Mutating a minibinder against a Hibiscus leucine-rich repeat protein

The target was the leucine-rich repeat-containing N-terminal plant-type domain-containing protein from Hibiscus trionum.

Target sequence: MANIFLNSALLVIIHFSVSTFSVKSTTILTDQLALLAFKDNIIHDSENVLTTNWSASFPVCNWFGVSCGSKHRRVAALNLTGLQLVGTLPPHLGNLSFLSLLSVRYNRFHGRLKIDKD

Starting minibinder: MTDEEMKEEINRMMVKAFLMFYFKYGDVDEAIIEATKFMIEVLDVLEKEDKRGFKEVFRERREQLKKELKKLLA

A model of the two together, with the target as the first chain:
Amino acid sequence: MANIFLNSALLVIIHFSVSTFSVKSTTILTDQLALLAFKDNIIHDSENVLTTNWSASFPVCNWFGVSCGSKHRRVAALNLTGLQLVGTLPPHLGNLSFLSLLSVRYNRFHGRLKIDKD
Amino acid sequence: MTDEEMKEEINRMMVKAFLMFYFKYGDVDEAIIEATKFMIEVLDVLEKEDKRGFKEVFRERREQLKKELKKLLA
Repeated sequence: MANIFLNSALLVIIHFSVSTFSVKSTTILTDQLALLAFKDNIIHDSENVLTTNWSASFPVCNWFGVSCGSKHRRVAALNLTGLQLVGTLPPHLGNLSFLSLLSVRYNRFHGRLKIDKD
Repeated sequence: MTDEEMKEEINRMMVKAFLMFYFKYGDVDEAIIEATKFMIEVLDVLEKEDKRGFKEVFRERREQLKKELKKLLA
């Protein structure tokens, strides 16, 4: 019993330790690319909140719902609660290396959109 | 590393756990519940194995998540 739970937690601890000791070669551009991938997975943005604002023409730290950390200046928070967005959360969100707050409740996000077999 | 930096690391782990469960269940609310359960277990291990002086940070966050889990299941 204890060994089974310990093995799962040990894998998380090993991953956690590697993440904290690894030198990461990522930049604000990495963050921008991850958020643009997320934008591409939004099927419906009825108020055009992301459609017009989330653009490479603007600094990503000024994008709607996006906050950057005061010291590292990387994307640290993404707050899109209650915007009636339709779409999916893509795995690219995991590339936001400094993201410590992700608030996406009260939207219509699904783990996978049905692509009817064609 | 400061206590605040460790709290940010824990929050980043929580985001990754949420995404993992979101891809498994395809539902935001179910993923929040399962990520909370998972992180409670992780924080228990981190507290017990800690040698860097962060036991109280881990304990406080675990207790906070237990309270949040009760609200989510209510």

Every structure and outcome below reflects how a prediction model saw the interface, and none was measured in a lab.

Round 1. The first mutations were Leu19→Thr/Phe23→Thr, in the binder's first helix. Leu19 had rested against target Leu93, and Phe23 against target Leu89, Pro90 and Pro91. Predicted affinity was far lower, so the starting design remained the current lead. The model could no longer place the binder reliably, probably because small, polar threonines covered this hydrophobic patch poorly.

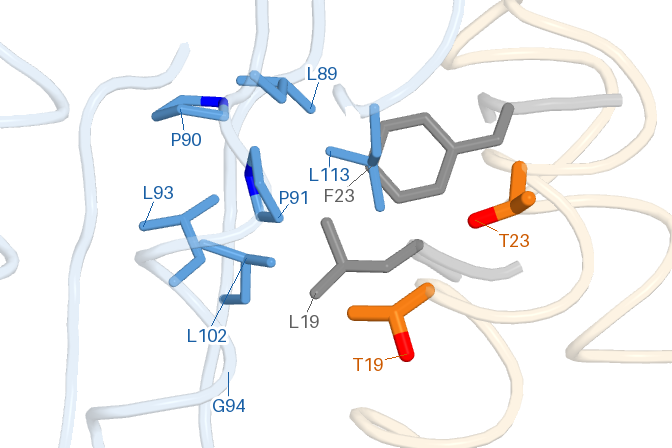
Leu19→Thr/Phe23→Thr near target Leu89, Pro90, Pro91 and Leu93, with old side chains gray, new ones orange and target residues blue. Only one of the repeated predictions is pictured each time, with dashes for its possible hydrogen bonds; the text follows the consensus of the predictions, so the two can differ.

Round 2. Next came Glu8→Arg/Phe18→Leu/Glu41→Gln. In helix 1, Glu8 had hydrogen-bonded to target Ser100 and Phe18 had packed against target Leu89 and Leu102, while Glu41 in helix 2 grazed target Phe5. The variant ranked worse and was dropped. Arg8 lost the hydrogen bond, Leu18 kept only Leu102, and Gln41 still grazed Phe5. Either loss could have mattered.

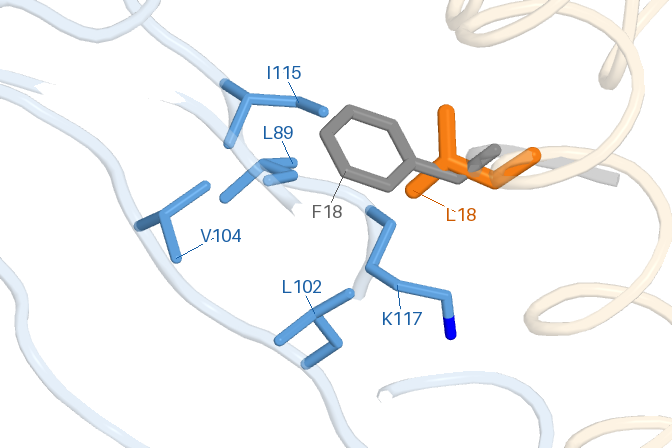
Phe18→Leu beside target Leu89, Leu102 and Val104.

Round 3. Asn11→Thr/Ile32→Gly/Phe38→Asn changed residues in the first two helices that touched target Ser100, Arg105 and Val12, respectively. By the model, this design was far less likely to bind, and it was discarded. No dependable binding arrangement emerged. Removing two hydrophobic side chains may have cost packing, and glycine may also have loosened helix 2.

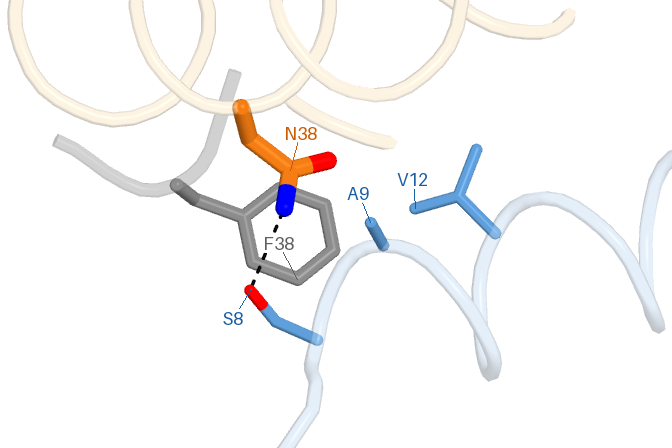
Phe38→Asn with target Ser8, Ala9 and Val12.

Round 4. Leu46→Tyr altered a helix 2 residue that leaned on target Ile13. Predicted affinity was about the same, and the current lead stayed. The tyrosine only brushed Ile13, while binder Val15 picked up contact with target Leu101. The changes may have offset each other, or both may have been minor.

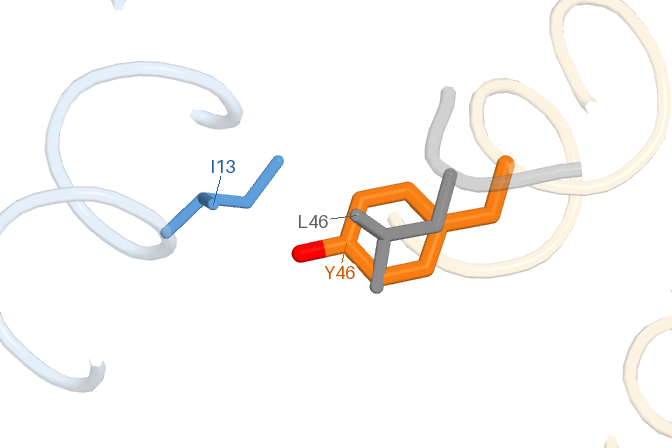
Leu46→Tyr next to target Ile13.

Round 5. Glu9→Gln/Leu19→Thr involved two helix 1 sites: Glu9 lay against target Phe16 and Thr20, and Leu19 against target Leu93. Predicted affinity decreased sharply, and neither mutation was kept. The binder's placement became uncertain, as in round 1. Their shared Leu19→Thr was the natural suspect, although it was not tested alone.

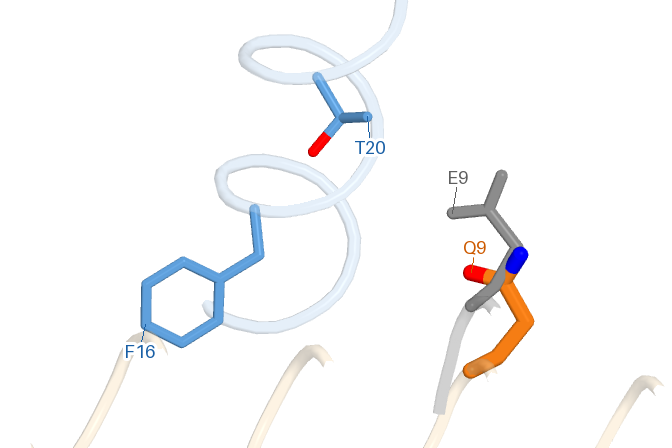
Glu9→Gln alongside target Phe16 and Thr20.

Round 6. Asn11→Tyr/Arg12→Ile replaced helix 1 neighbors facing a target loop, where both touched Ser100 and the arginine also met Phe98. The pair ranked far worse and was set aside. The model found no convincing fit. A bulky tyrosine might have crowded the loop, or isoleucine might have lacked arginine's reach and polarity.

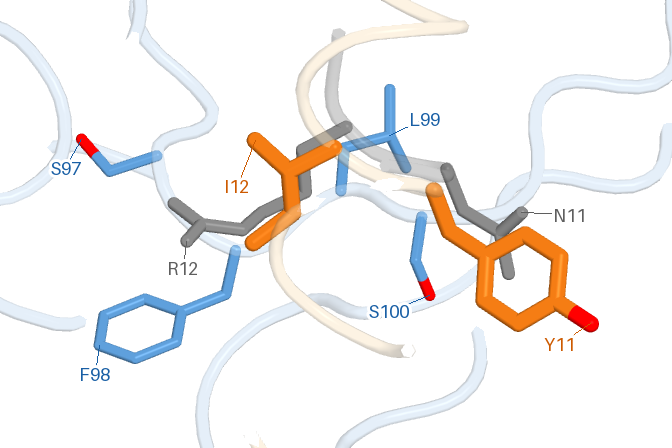
Asn11→Tyr/Arg12→Ile by target Ser97, Phe98, Leu99 and Ser100.

Round 7. This round combined Phe18→Trp/Tyr22→Phe/Glu41→Ala. Phe18 had contacted target Leu89 and Leu102, and Glu41 had skimmed target Phe5. Tyr22, in helix 1, had both packed against target Leu89, His110 and Gly111 and hydrogen-bonded to their backbone. Predicted affinity was much lower, leaving the current lead in place. Trp18 added target Val104, Ala41 made no lasting contact, and Phe22 kept the packing but had no hydroxyl for hydrogen bonding. The binder also shifted, pulling its Phe38 off target Val12. The missing hydroxyl and the larger ring at position 18 were both plausible causes.

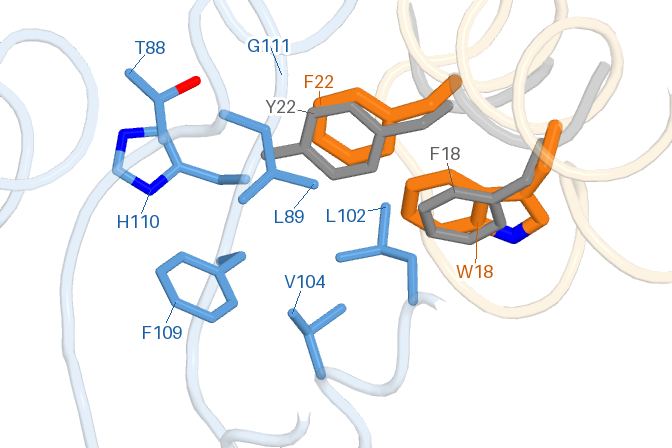
Phe18→Trp/Tyr22→Phe among target Leu89, Leu102, Val104, His110 and Gly111.

Round 8. Leu19→Ile reshaped the side chain facing target Leu93 without changing its size. The design ranked worse, so leucine stayed. Ile19 still met Leu93, and binder Val15 gained target Leu101, so the contacts did not explain the result. Isoleucine branches closer to the backbone, which may have suited the helix less well.

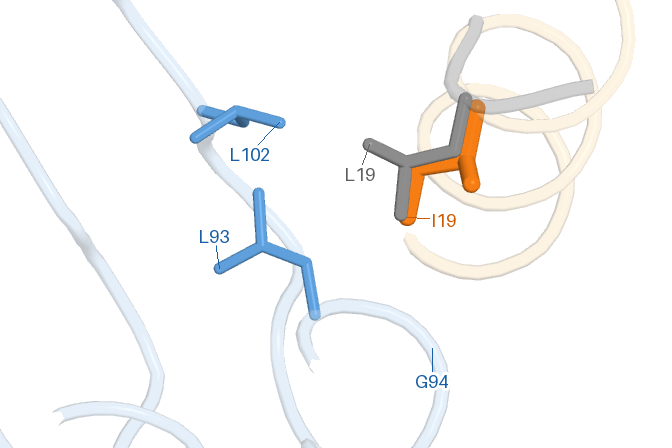
Leu19→Ile with target Leu93, Gly94 and Leu102.

Round 9. Glu9→Asp/Val45→Leu shortened the residue lying on target Phe16 and Thr20 and lengthened a helix 2 residue lying on target Ile13. Predicted affinity increased, and this design became the current lead. Asp9 had no persistent target contact, and Leu45 only grazed target Leu6. With packing lost at both sites, the contacts offered no clear reason for the gain.

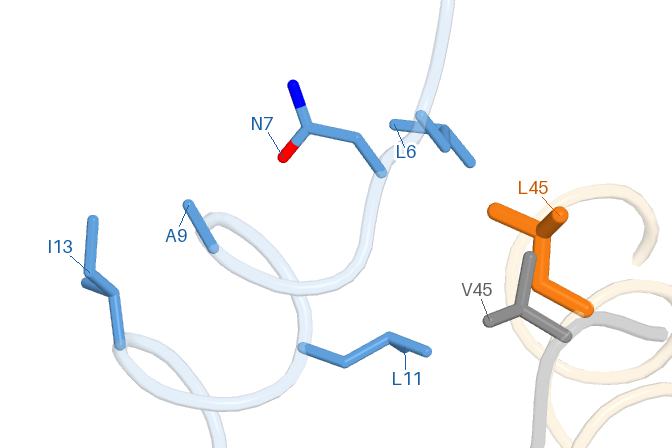
Val45→Leu near target Leu6, Leu11 and Ile13.

Round 10. Leu19→Ala/Tyr22→Arg replaced the leucine on target Leu93 and the tyrosine that hydrogen-bonded to the target's loop backbone. The model rated binding far less likely, and the variant was dropped. It could not be positioned with confidence. Alanine probably left a hydrophobic gap, while flexible arginine may have been a poor substitute for a ring bearing a hydroxyl.

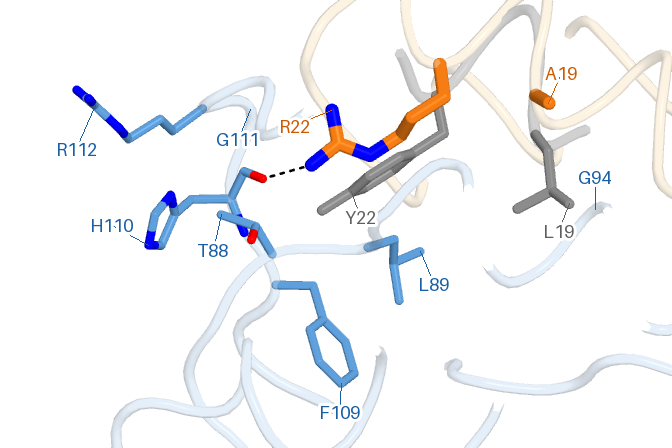
Leu19→Ala/Tyr22→Arg with target Leu89, Gly94, His110 and Gly111.

Round 11. Asn11→Gly removed a helix 1 side chain that sat against target Ser100. This design ranked better and took over as the current lead. Gly11 lightly touched target Leu99 and Ser100, and binder Glu8 lost its hydrogen bond to Ser100. Glycine usually destabilizes helices, but here the extra room may have let the target loop settle more comfortably.

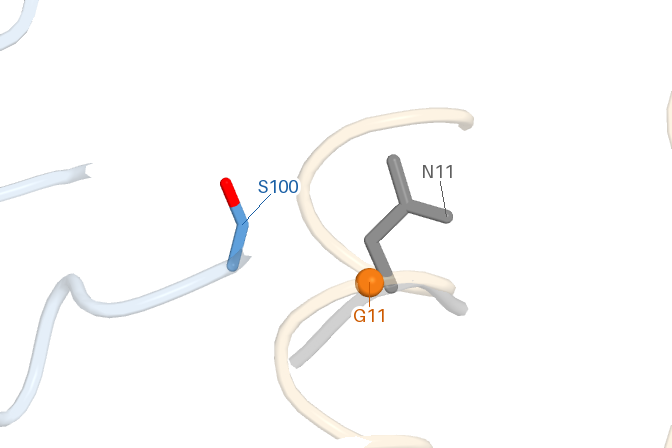
Asn11→Gly opposite target Ser100.

Round 12. Arg12→Met/Phe23→Met followed. Arg12 had packed against target Phe98 and Ser100, and Phe23 against target Pro90 and Pro91. There was a large decrease in predicted affinity, and the current lead held. Met12 kept the arginine's partners and added target Phe16, whereas Met23 retained only Pro91. Aromatic rings stack well on proline, so losing the ring may have hurt, as may losing arginine's charge.

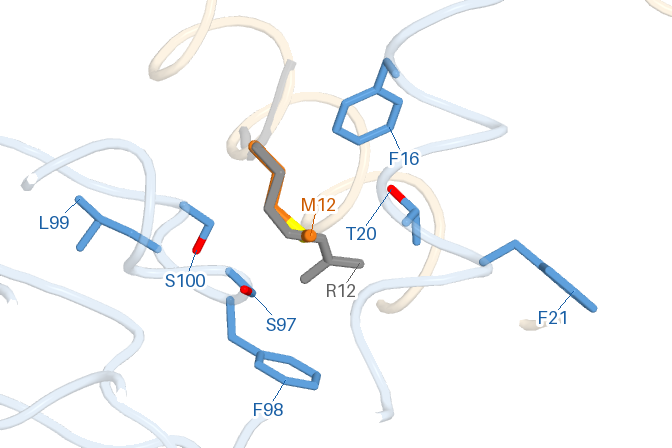
Arg12→Met amid target Phe16, Phe98 and Ser100.

Round 13. The mutations were Phe23→Leu/Gly26→Thr/Val42→Met. Phe23 had covered target Pro90 and Pro91, Gly26 in the binder's loop had made a backbone-to-backbone hydrogen bond with target Gly111, and Val42 in helix 2 had no regular target partner. Predicted affinity was lower, and none was retained. Neither Leu23 nor Met42 held onto the target, and Thr26 touched Gly111 without the hydrogen bond. That bond may have depended on glycine's flexibility, though the lost proline packing could equally have been responsible.

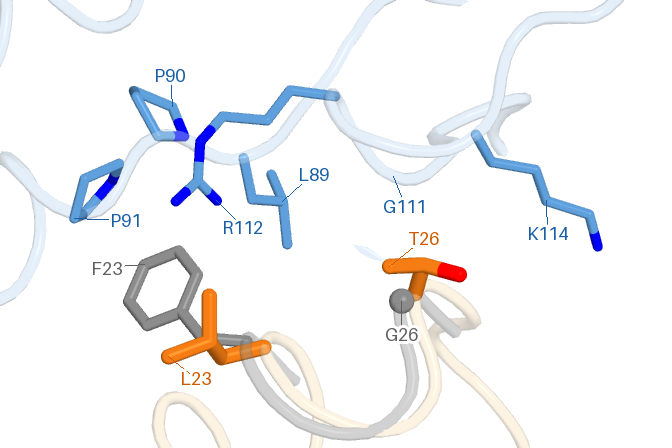
Phe23→Leu/Gly26→Thr beside target Pro90, Pro91 and Gly111.

Round 14. Glu8→Gln/Tyr22→Lys/Leu72→Trp extended the changes to helix 3, where Leu72 brushed target Arg105. Glu8 had skimmed target Ser100, and Tyr22 had packed against target Leu89 and His110 while hydrogen-bonding to their backbone. The combination ranked far worse and was discarded. No reliable complex was predicted. As in rounds 7 and 10, suspicion fell on losing Tyr22, though other mutations accompanied it each time.

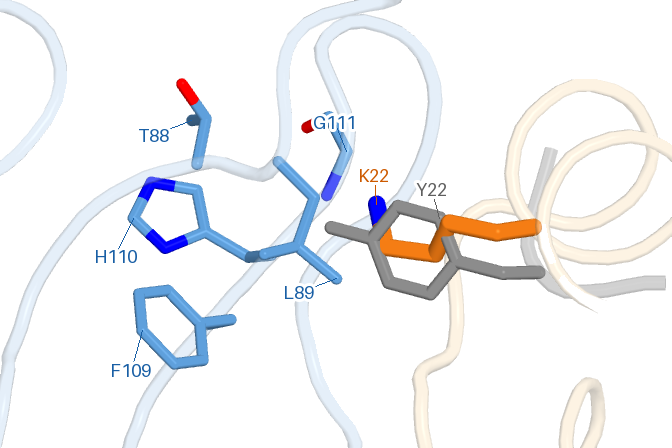
Tyr22→Lys near target Leu89, His110 and Gly111.

Round 15. Lys16→Arg kept the positive charge at a helix 1 site just touching target Gly94. Predicted affinity hardly moved, so the current lead was unchanged. Arg16 packed against Gly94 and hydrogen-bonded to its backbone. Such a bond may earn little when it merely replaces bonds to water.

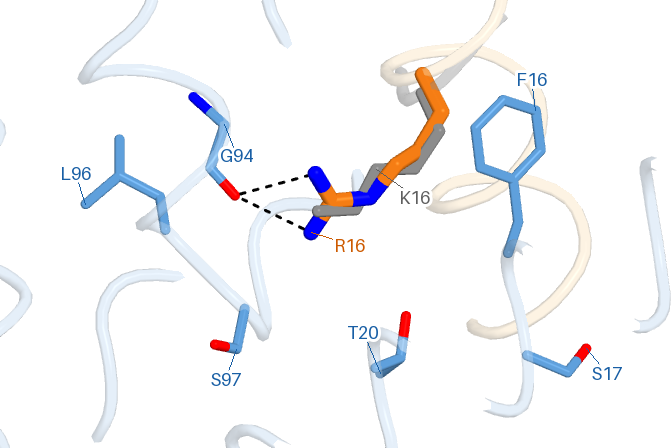
Lys16→Arg with target Gly94, Leu96 and Ser97.

Round 16. Tyr25→Phe/Val42→Phe changed residues in helices 1 and 2 that had no sustained contact with the target. The design ranked about level with the current lead and was not adopted. Phe25 remained uninvolved, Phe42 reached target Leu11, and the binder shifted. The movement may have cancelled any benefit from the new packing.

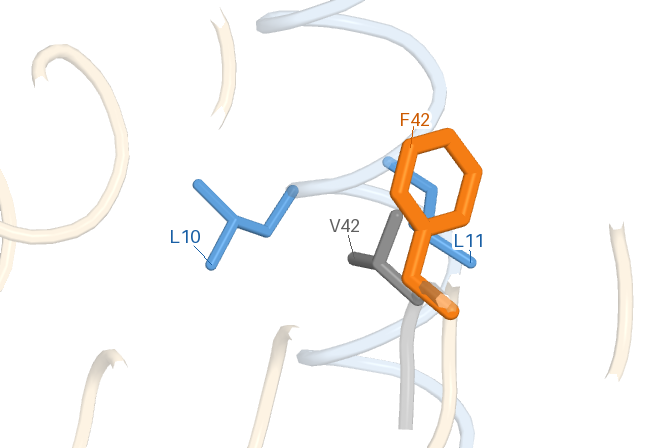
Val42→Phe next to target Leu10 and Leu11.

Round 17. Glu8→Asp/Lys16→Arg/Ala35→Arg combined two lightly engaged sites, Glu8 at target Ser100 and Lys16 at target Gly94, with a helix 2 alanine lacking any stable target contact. Predicted affinity was higher, making this the current lead. Asp8 still grazed Ser100, Arg16 again packed against Gly94 and bonded to its backbone, and Arg35 found no lasting target partner. Arg16 alone had made little difference, so the gain probably involved the other mutations or the combination, in a way the contacts did not reveal.

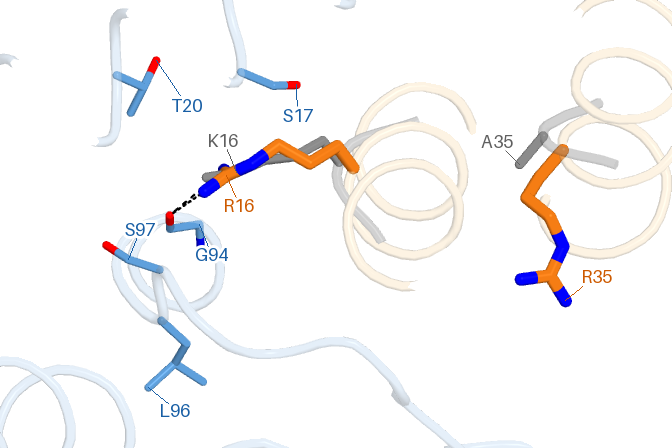
Lys16→Arg/Ala35→Arg, shown with target Thr20, Gly94 and Ser97.

The round 17 design was the best overall. It carried Glu8→Asp/Glu9→Asp/Asn11→Gly/Lys16→Arg/Ala35→Arg/Val45→Leu, ranked far better than the start, and had a confidently predicted interface.

Final sequence: MTDEEMKDDIGRMMVRAFLMFYFKYGDVDEAIIERTKFMIEVLDLLEKEDKRGFKEVFRERREQLKKELKKLLA

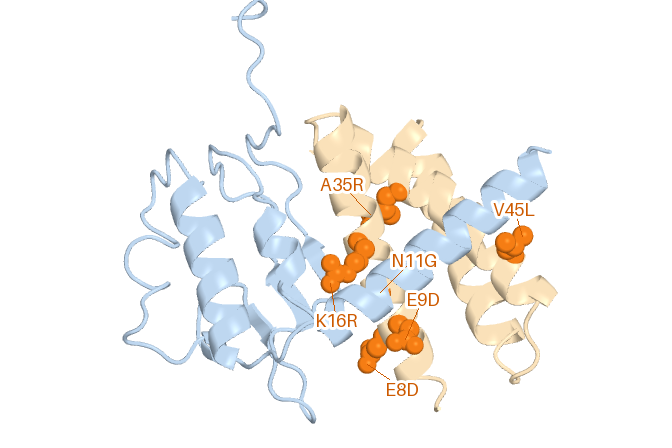
The final complex, with the target pale blue, the binder pale orange and side chains that differ from the start as orange spheres.

For this target, the predictions favored a hydrophobic face on the binder's first helix. Val15 lay along target residues Leu99 to Leu102, Phe18 met target Leu89, Leu102 and Val104, Leu19 met target Leu93, and Phe23 covered target Pro90 and Pro91. Shape appeared to matter, since even isoleucine at position 19 lowered predicted affinity. Around this face, binder Arg12 rested on target Phe98 and Ser100, and binder Leu45 on target Leu10. Binder Val28 and Ile32 packed against target Arg105, which formed a salt bridge with binder Asp29. Positions 15, 28 and 29 were never varied, so their preferences remained untested.

The predictions also favored keeping the binder's Tyr22 and Gly26, whose hydroxyl and backbone, respectively, could hydrogen-bond to the target's loop backbone. Glycine was preferred over asparagine at position 11, facing target Ser100, and this was the only gain traced to a single mutation.

By the model, the changes to avoid were replacing Leu19, disturbing the aromatics at 18, 22 and 23, and giving up Arg12 or Gly26, although only Leu19 was tested by itself. Added contacts were not enough to raise predicted affinity. Every improvement left the central hydrophobic residues intact and changed positions around them.